Side chain changes in a nanobody against a Spirosoma response regulator

The target is a response regulator from Spirosoma: MIDTPTPWIALLDDDEDDFMFWQYGFDNWAKTISLKWFVSAESFLGEAAKAANRPTAIVLDGVVPTDDQEAWLTTFLGHVCCQNIPVFMLSGQFNQEQQQRFLALGASGYLVKPTSFQELQDIILKVVDKQGPPVASL

The starting nanobody, numbered sequentially along the chain, is: EVQLVESGGGLVQAGESLRLSCAASGSLSNVYVMGWYRQPPGKQREGVAAIFFGDIAAYAESVKGRFAISKANAKNTVYLQMNSLRPEDTAVYYCKVTIDGVKYWGQGTQVTVSS

Co-folded model of the target and the binder:
């Protein structure tokens, strides 16, 4: 039997309330995947450099001290830690031009911050299933 | 503007219980989260328990099964029932509410758990 490191997903968000809500979702629908929370891109890169395994996905919202989502997306996609790792962009409100820019830069998805239990579930299942389950009716 | 007043802190022995209250003044509409944070001595403030969107209770792993958060809508009050207290639960406990992206904090209430 080969022990493998626990898969993990990085949440880059400067708001601990968002982490608590996402952790609630992981406890309910993604129990075998660790959620790791980072308030800065630098702390994430430090953890990624020493972790036994790469993150299976990155969820990028706001970080300190510099909150430039497009620059960080480009940085992560080119960084040795994170090449070929899906990056999901998180936004407070849907914005079609922003979505198009992020996807054109190479983001794997564009997510709107959840405002309900159901929306949280939908987002977590999408992020943990990088190949996507069959599409459910809207 | 929202003002928050905590009460119910004190000194207790390990294994005992306390109940914290947080009363909010003002109108509470569009609440994203209302709950409790704590700052242990010499450590950073950390989340303990929160109610999201007025309905969903979430807990830090260290307090699951021991603490319970609830609210009384008619009184604009949130409660934290803390059972099976341990010395590591010693902290200043703060009430927090987030409304329309604005965070409001209480002044804190001290909880001290002796062995």
């Amino acid at each position: 039997m080969i022990d493998t490191p626990t898969p993990w997903i990085a949440l880059l968000d400067d708001d601990e309330d968002d982490f608590m809500f996402w952790q609630y979702g992981f406890d309910n629908w993604a129990k075998t995947i660790s959620l790791k929370w980072f308030v800065s891109a630098e702390s994430f890169l430090g953890e990624a450099a020493k972790a036994a395994n790469r993150p299976t996905a990155i969820v990028l919202d706001g970080v300190v001290p510099t909150d430039d989502q497009e620059a960080w997306l480009t940085t992560f996609l080119g960084h040795v830690c994170c090449q070929n790792i899906p990056v999901f962009m998180l936004s407070g409100q849907f914005n079609q031009e922003q979505q198009q820019r992020f996807l054109a830069l190479g983001a794997s998805g564009y997510l709107v911050k959840p405002t309900s239990f159901q929306e949280l579930q939908d987002i977590i299942l999408k992020v943990v299933d990088k190949q996507g389950p069959p599409v459910a009716s809207l | 503007e929202v003002q928050l007043v905590e009460s119910g802190g004190g000194l207790v022995q390990a294994g005992e219980s306390l109940r914290l209250s947080c009363a909010a003044s003002g109108s509470l509409s569009n609440v994203y989260v209302m709950g409790w944070y704590r700052q242990p001595p010499g450590k950073q403030r950390e989340g303990v328990a929160a109610i999201f969107f007025g309905d969903i209770a979430a807990y830090a792993e260290s307090v699951k099964g021991r603490f319970a958060i609830s609210k009384a809508n008619a009184k604009n009050t949130v409660y934290l029932q803390m059972n099976s207290l341990r010395p590591e639960d010693t902290a200043v406990y703060y009430c927090k509410v987030t409304i329309d992206g604005v965070k409001y904090w209480g002044q804190g209430t001290q909880v001290t758990v002796s062995s």

All structures and binding outcomes here are computed, and none has been measured in the lab.

The first variant is F53I, in CDR2 of the binder, where the phenylalanine rests against target F21, P114 and T115. Predicted binding is much weaker than for the starting design. No reliable binding pose emerges, so there are no new contacts to inspect. A branched aliphatic side chain may be a poor substitute for a flat ring on this surface, even though both are hydrophobic.

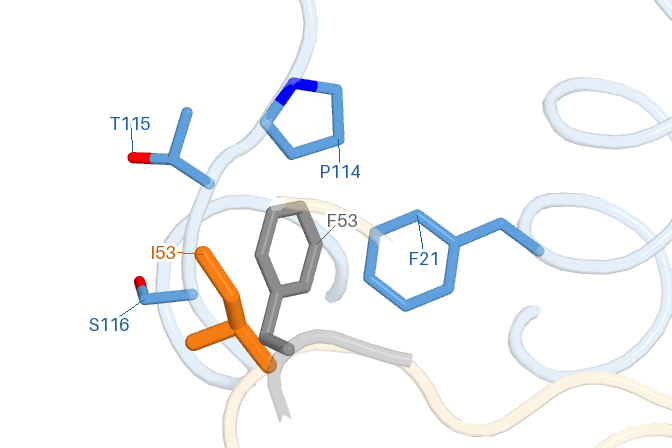
F53I beside target F21, P114, T115 and S116, with the old side chain in gray, the new one in orange and target residues in blue. Throughout, dashed lines are the polar contacts of just the one model drawn; some don't hold up in repeat predictions, and the text doesn't count them.

Y32I, also made on the starting design, replaces a CDR1 tyrosine that hydrogen bonds to target D18. This gives far weaker predicted binding, and the nanobody cannot be placed on the target with confidence. An isoleucine side chain has nothing to donate to a carboxylate, so losing the bond to D18 is a plausible cause, as is losing the ring.

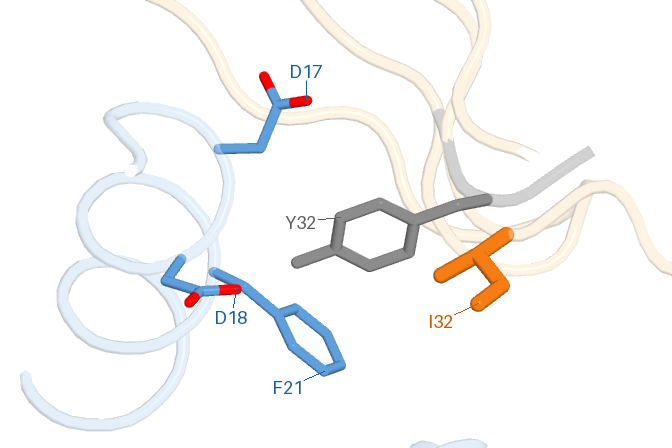
Y32I with target D17, D18 and F21.

F53P puts proline in place of the binder ring that lies against target F21, P114 and T115. Predicted binding is weaker than at the start. Proline still touches F21 and T115 but misses P114. Elsewhere, binder Y32 loses its hydrogen bond to target D18, and binder I56 comes away from F21. Proline's restricted backbone may reshape CDR2 enough to disturb these other contacts.

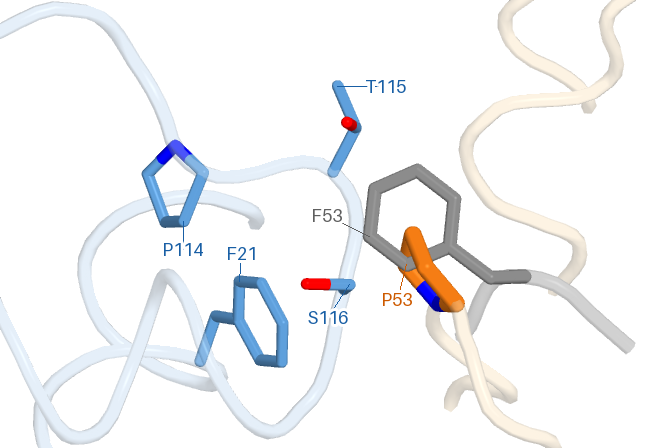
F53P with target F21, P114, T115 and S116.

With F53T, the same phenylalanine, packed against target F21, P114 and T115, becomes a small polar residue. Binding is predicted to be far weaker than for the starting design, and the complex has no dependable pose. Threonine, like isoleucine, branches at the beta carbon, and it probably cannot cover the surface that the ring does.

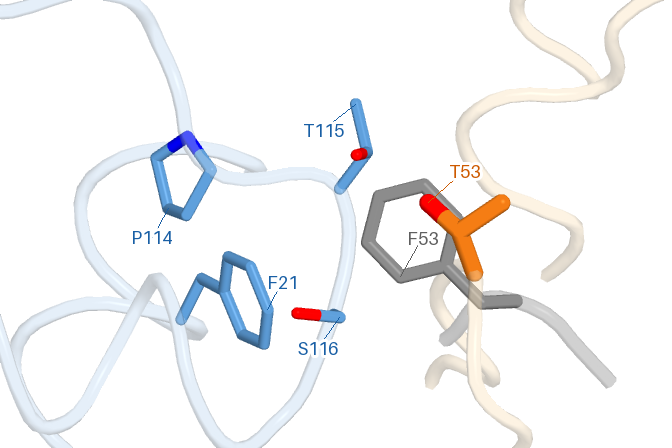
F53T with target F21, P114, T115 and S116.

I56L changes a CDR2 isoleucine that sits among the target's aromatic F21, Y24 and F117. Predicted binding is much weaker, so the starting sequence remains the best design so far. The modelled pose is too uncertain to explain why. Since leucine and isoleucine are isomers, the position of the branch may matter more here than overall hydrophobicity.

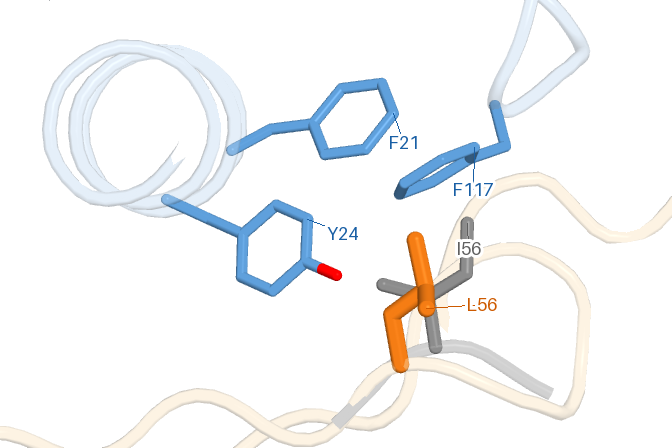
I56L with target F21, Y24 and F117.

In CDR1, V33S replaces a valine that presses against target D17. Predicted binding is much stronger, and this becomes the best design so far, with V33S carried forward. The serine hydrogen bonds to D17. That aspartate already engages binder Y37 and K96 in the starting design, and exchanging a nonpolar neighbour for a hydroxyl likely helps compensate for the water it gives up in the complex.

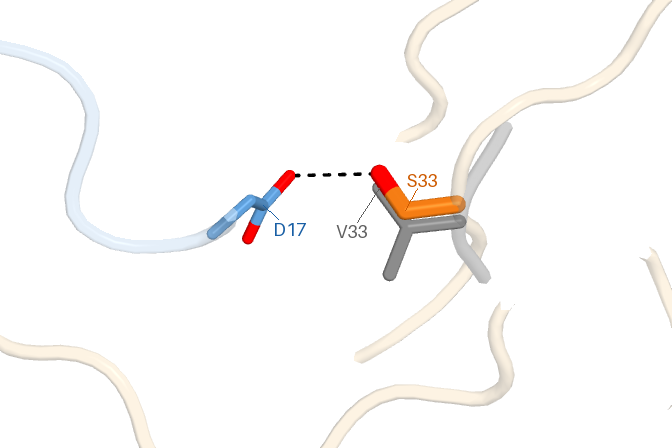
V33S with target D17.

On that background, I56V shortens the binder isoleucine, which now contacts target Y24 and F117. Predicted binding is essentially unchanged, and I56 stays. Valine reaches both of those aromatic residues. It also shares isoleucine's beta branch, which leucine lacks, so the result fits a preference for that shape, although leucine was tried before V33S was present.

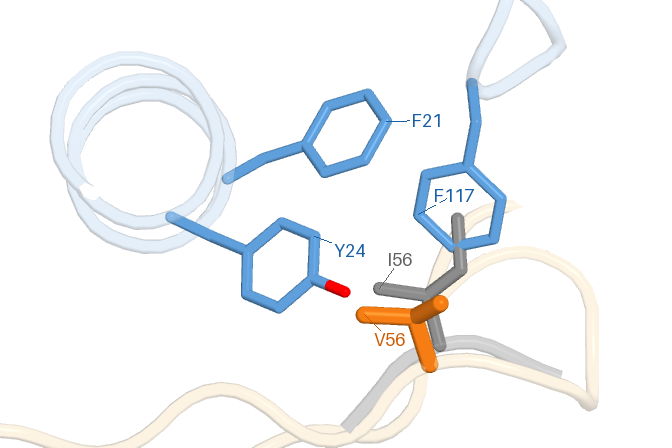
I56V with target F21, Y24 and F117.

F52S removes a large CDR2 ring that lies across target D17, M20 and F21. The variant has stronger predicted binding, making V33S+F52S the best design so far. The serine touches target F21 and T115 and hydrogen bonds to the T115 backbone. Binder Y32 gains packing against target F21, K113 and T115. Meanwhile, binder F53 loses contact with target F21 and S116, and binder K103 loses its salt bridge to target D15. The smaller residue seems to let the interface resettle against the loop around T115, with the gains outweighing the losses.

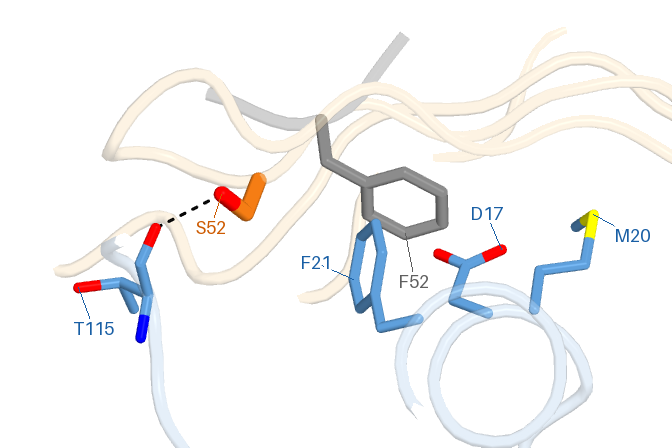
F52S with target D17, M20, F21 and T115.

Y32T replaces the binder tyrosine that now hydrogen bonds to target D18 and packs against D18, F21, K113 and T115. Against V33S+F52S, predicted binding is far weaker. Threonine makes no consistent contact with the target. Binder S52 also loses its packing and hydrogen bond with T115, and binder T98 loses its hydrogen bond to target D15. Together with Y32I, this suggests that short branched residues lack the reach this position needs, whether or not they carry a hydroxyl.

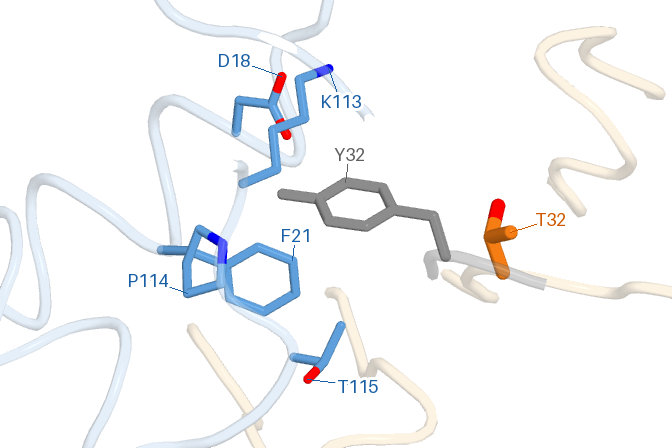
Y32T with target D18, F21, K113, P114 and T115.

A58Y enlarges a CDR2 alanine that sits against target M20 and F21. The result is much weaker predicted binding than for the best design so far. Tyrosine keeps only the M20 contact. Binder F53 picks up target P114 and S116, but binder Y32 leaves target T115, binder A50 leaves target D17, and binder S52 loses its bond to the T115 backbone. The bulky ring probably pushes the nanobody out of its closer fit.

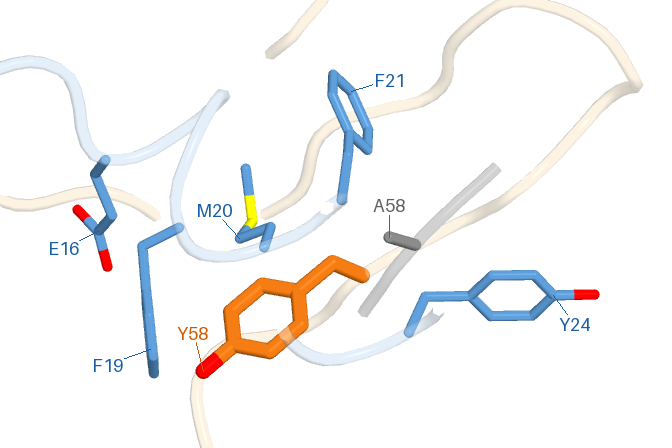
A58Y with target E16, F19, M20, F21 and Y24.

S52T adds a methyl group to the binder serine that touches target F21 and T115 and bonds to the T115 backbone. Predicted binding stays about the same, so serine is retained. Threonine reproduces those interactions, though binder I56 loses contact with F21. The site apparently has room for a little extra bulk when the hydroxyl is preserved.

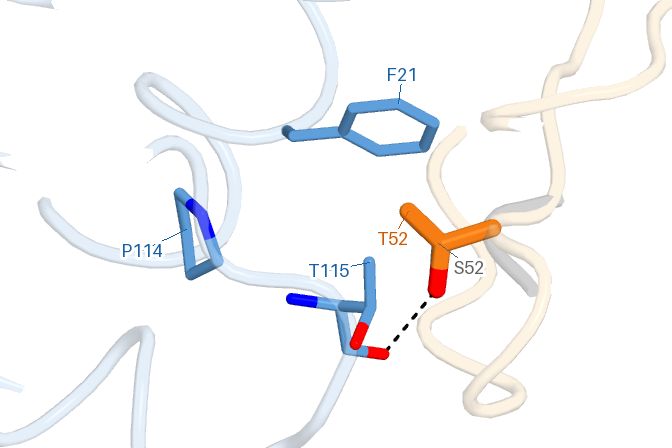
S52T with target F21, P114 and T115.

In CDR3, K96N replaces a lysine that forms salt bridges with target D15 and D17. Binding is predicted to be much weaker than for the best design so far, and no trustworthy pose is found. Asparagine is shorter and uncharged, so the likely cost is the loss of a positive charge within reach of both aspartates.

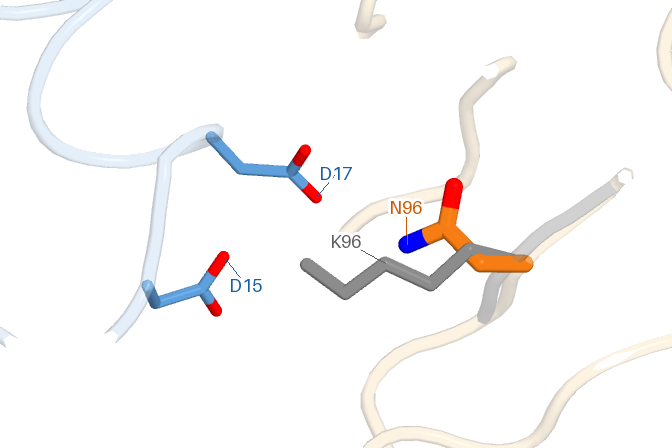
K96N laid onto the earlier design's pose, with target D15 and D17.

S52A takes the hydroxyl off the binder serine, which contacts target F21 and hydrogen bonds to the backbone of target T115. Predicted binding is far weaker than with serine. Alanine touches only F21. Binder Y32 loses its bond to target D18 and its packing with target F21 and K113, while binder F53 gains contact with target F21, P114 and S116. Since threonine is tolerated and alanine is not, the benefit of F52S probably depends on the hydroxyl and goes beyond simply making space.

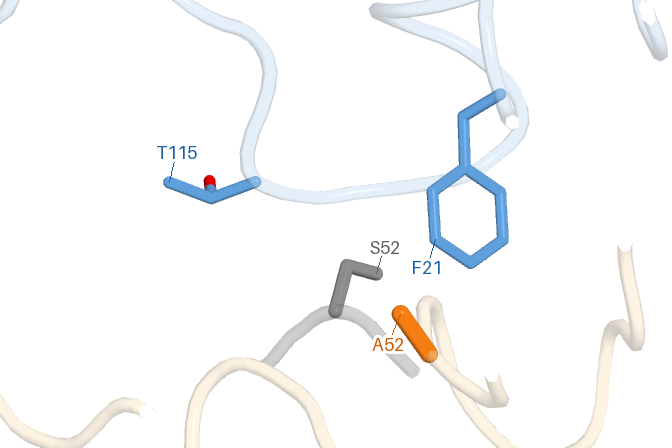
S52A with target F21 and T115.

A50G removes a CDR2 methyl group that is tucked against target D17 and F21. This variant has weaker predicted binding than the best design so far. Glycine only grazes target M20 and F21, and the hydrogen bond from binder T98 to target D15 disappears. The methyl likely fills a small gap, and glycine may also loosen the backbone.

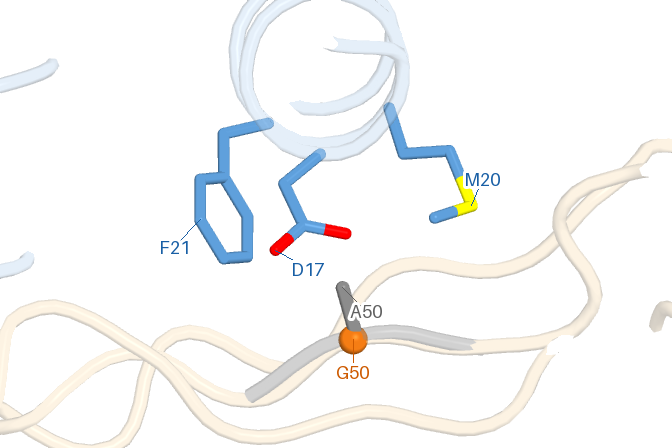
A50G with target D17, M20 and F21.

S33I replaces the binder serine that hydrogen bonds to target D17 and touches target F21. Predicted binding becomes much weaker, and the variant's position on the target is uncertain. Both valine and isoleucine fare far worse than serine at this position, which suggests that a branched hydrophobic group is poorly suited to the space beside the D17 carboxylate.

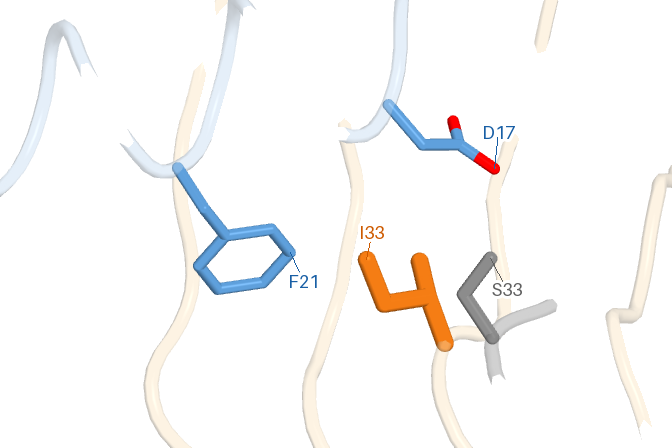
S33I with target D17 and F21.

D100E lengthens a CDR3 aspartate that hydrogen bonds to target Q93. There is no appreciable change in predicted binding, and D100 is kept. Glutamate makes only a glancing contact with Q93, so that hydrogen bond appears to contribute little.

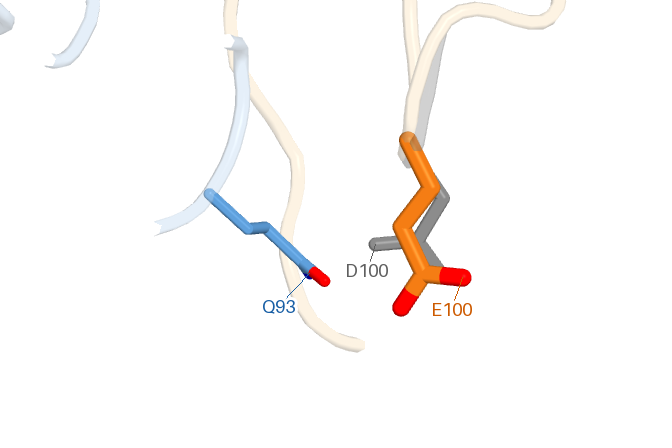
D100E with target Q93.

F53H changes the binder phenylalanine, which in the best design so far rests only on target T115. Predicted binding is about level, and the mutation is not carried forward. Histidine keeps the T115 contact, while binder D100 loses its bond to target Q93. A flat ring may be what this position needs, given the results with isoleucine, proline and threonine. However, those were tried on the starting design, where F53 packs more broadly, so the position may also have become more forgiving.

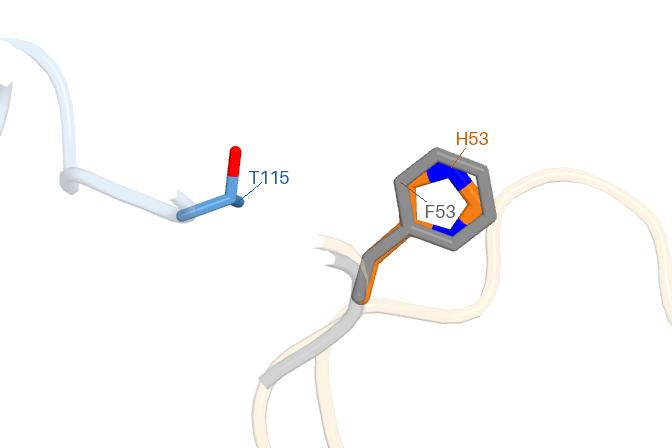
F53H with target T115.

The best design overall is V33S+F52S, with a confidently modelled interface and much stronger predicted binding than the starting nanobody: EVQLVESGGGLVQAGESLRLSCAASGSLSNVYSMGWYRQPPGKQREGVAAISFGDIAAYAESVKGRFAISKANAKNTVYLQMNSLRPEDTAVYYCKVTIDGVKYWGQGTQVTVSS

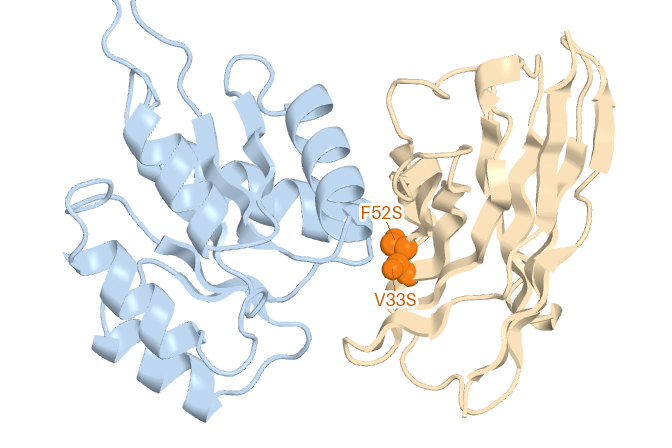
The whole final complex, with the target in pale blue, the binder in pale orange and the changed side chains, S33 and S52, as orange spheres.

For this target, the predictions favor hydrogen bond donors and positive charge facing the acidic stretch from D14 to D18. On the binder, that means a small hydroxyl at position 33 for target D17, a lysine at 96 for target D15 and D17, and a tyrosine at 32 that bonds to target D18 while covering target F21, K113 and T115. Binder Y37, G47, T98 and K103 also engage this stretch, and binder K64 pairs with target D27, but no variant tests their importance.

Around target F21 and the T115 loop, the predictions favor a close fit from CDR2. Binder position 52 does best with serine or threonine bonding to the target backbone, and alanine suits positions 50 and 58. Isoleucine or valine at binder position 56 fits against target Y24 and F117, and either phenylalanine or histidine serves at binder position 53.

The changes to avoid in the binder are branched hydrophobic residues at 33, short side chains at 32, and loss of the charge at 96 or the hydroxyl at 52. Glycine at 50 and a bulky ring at 58 also weaken predicted binding, as do leucine at 56 and the nonaromatic residues tried at 53, at least in the starting design.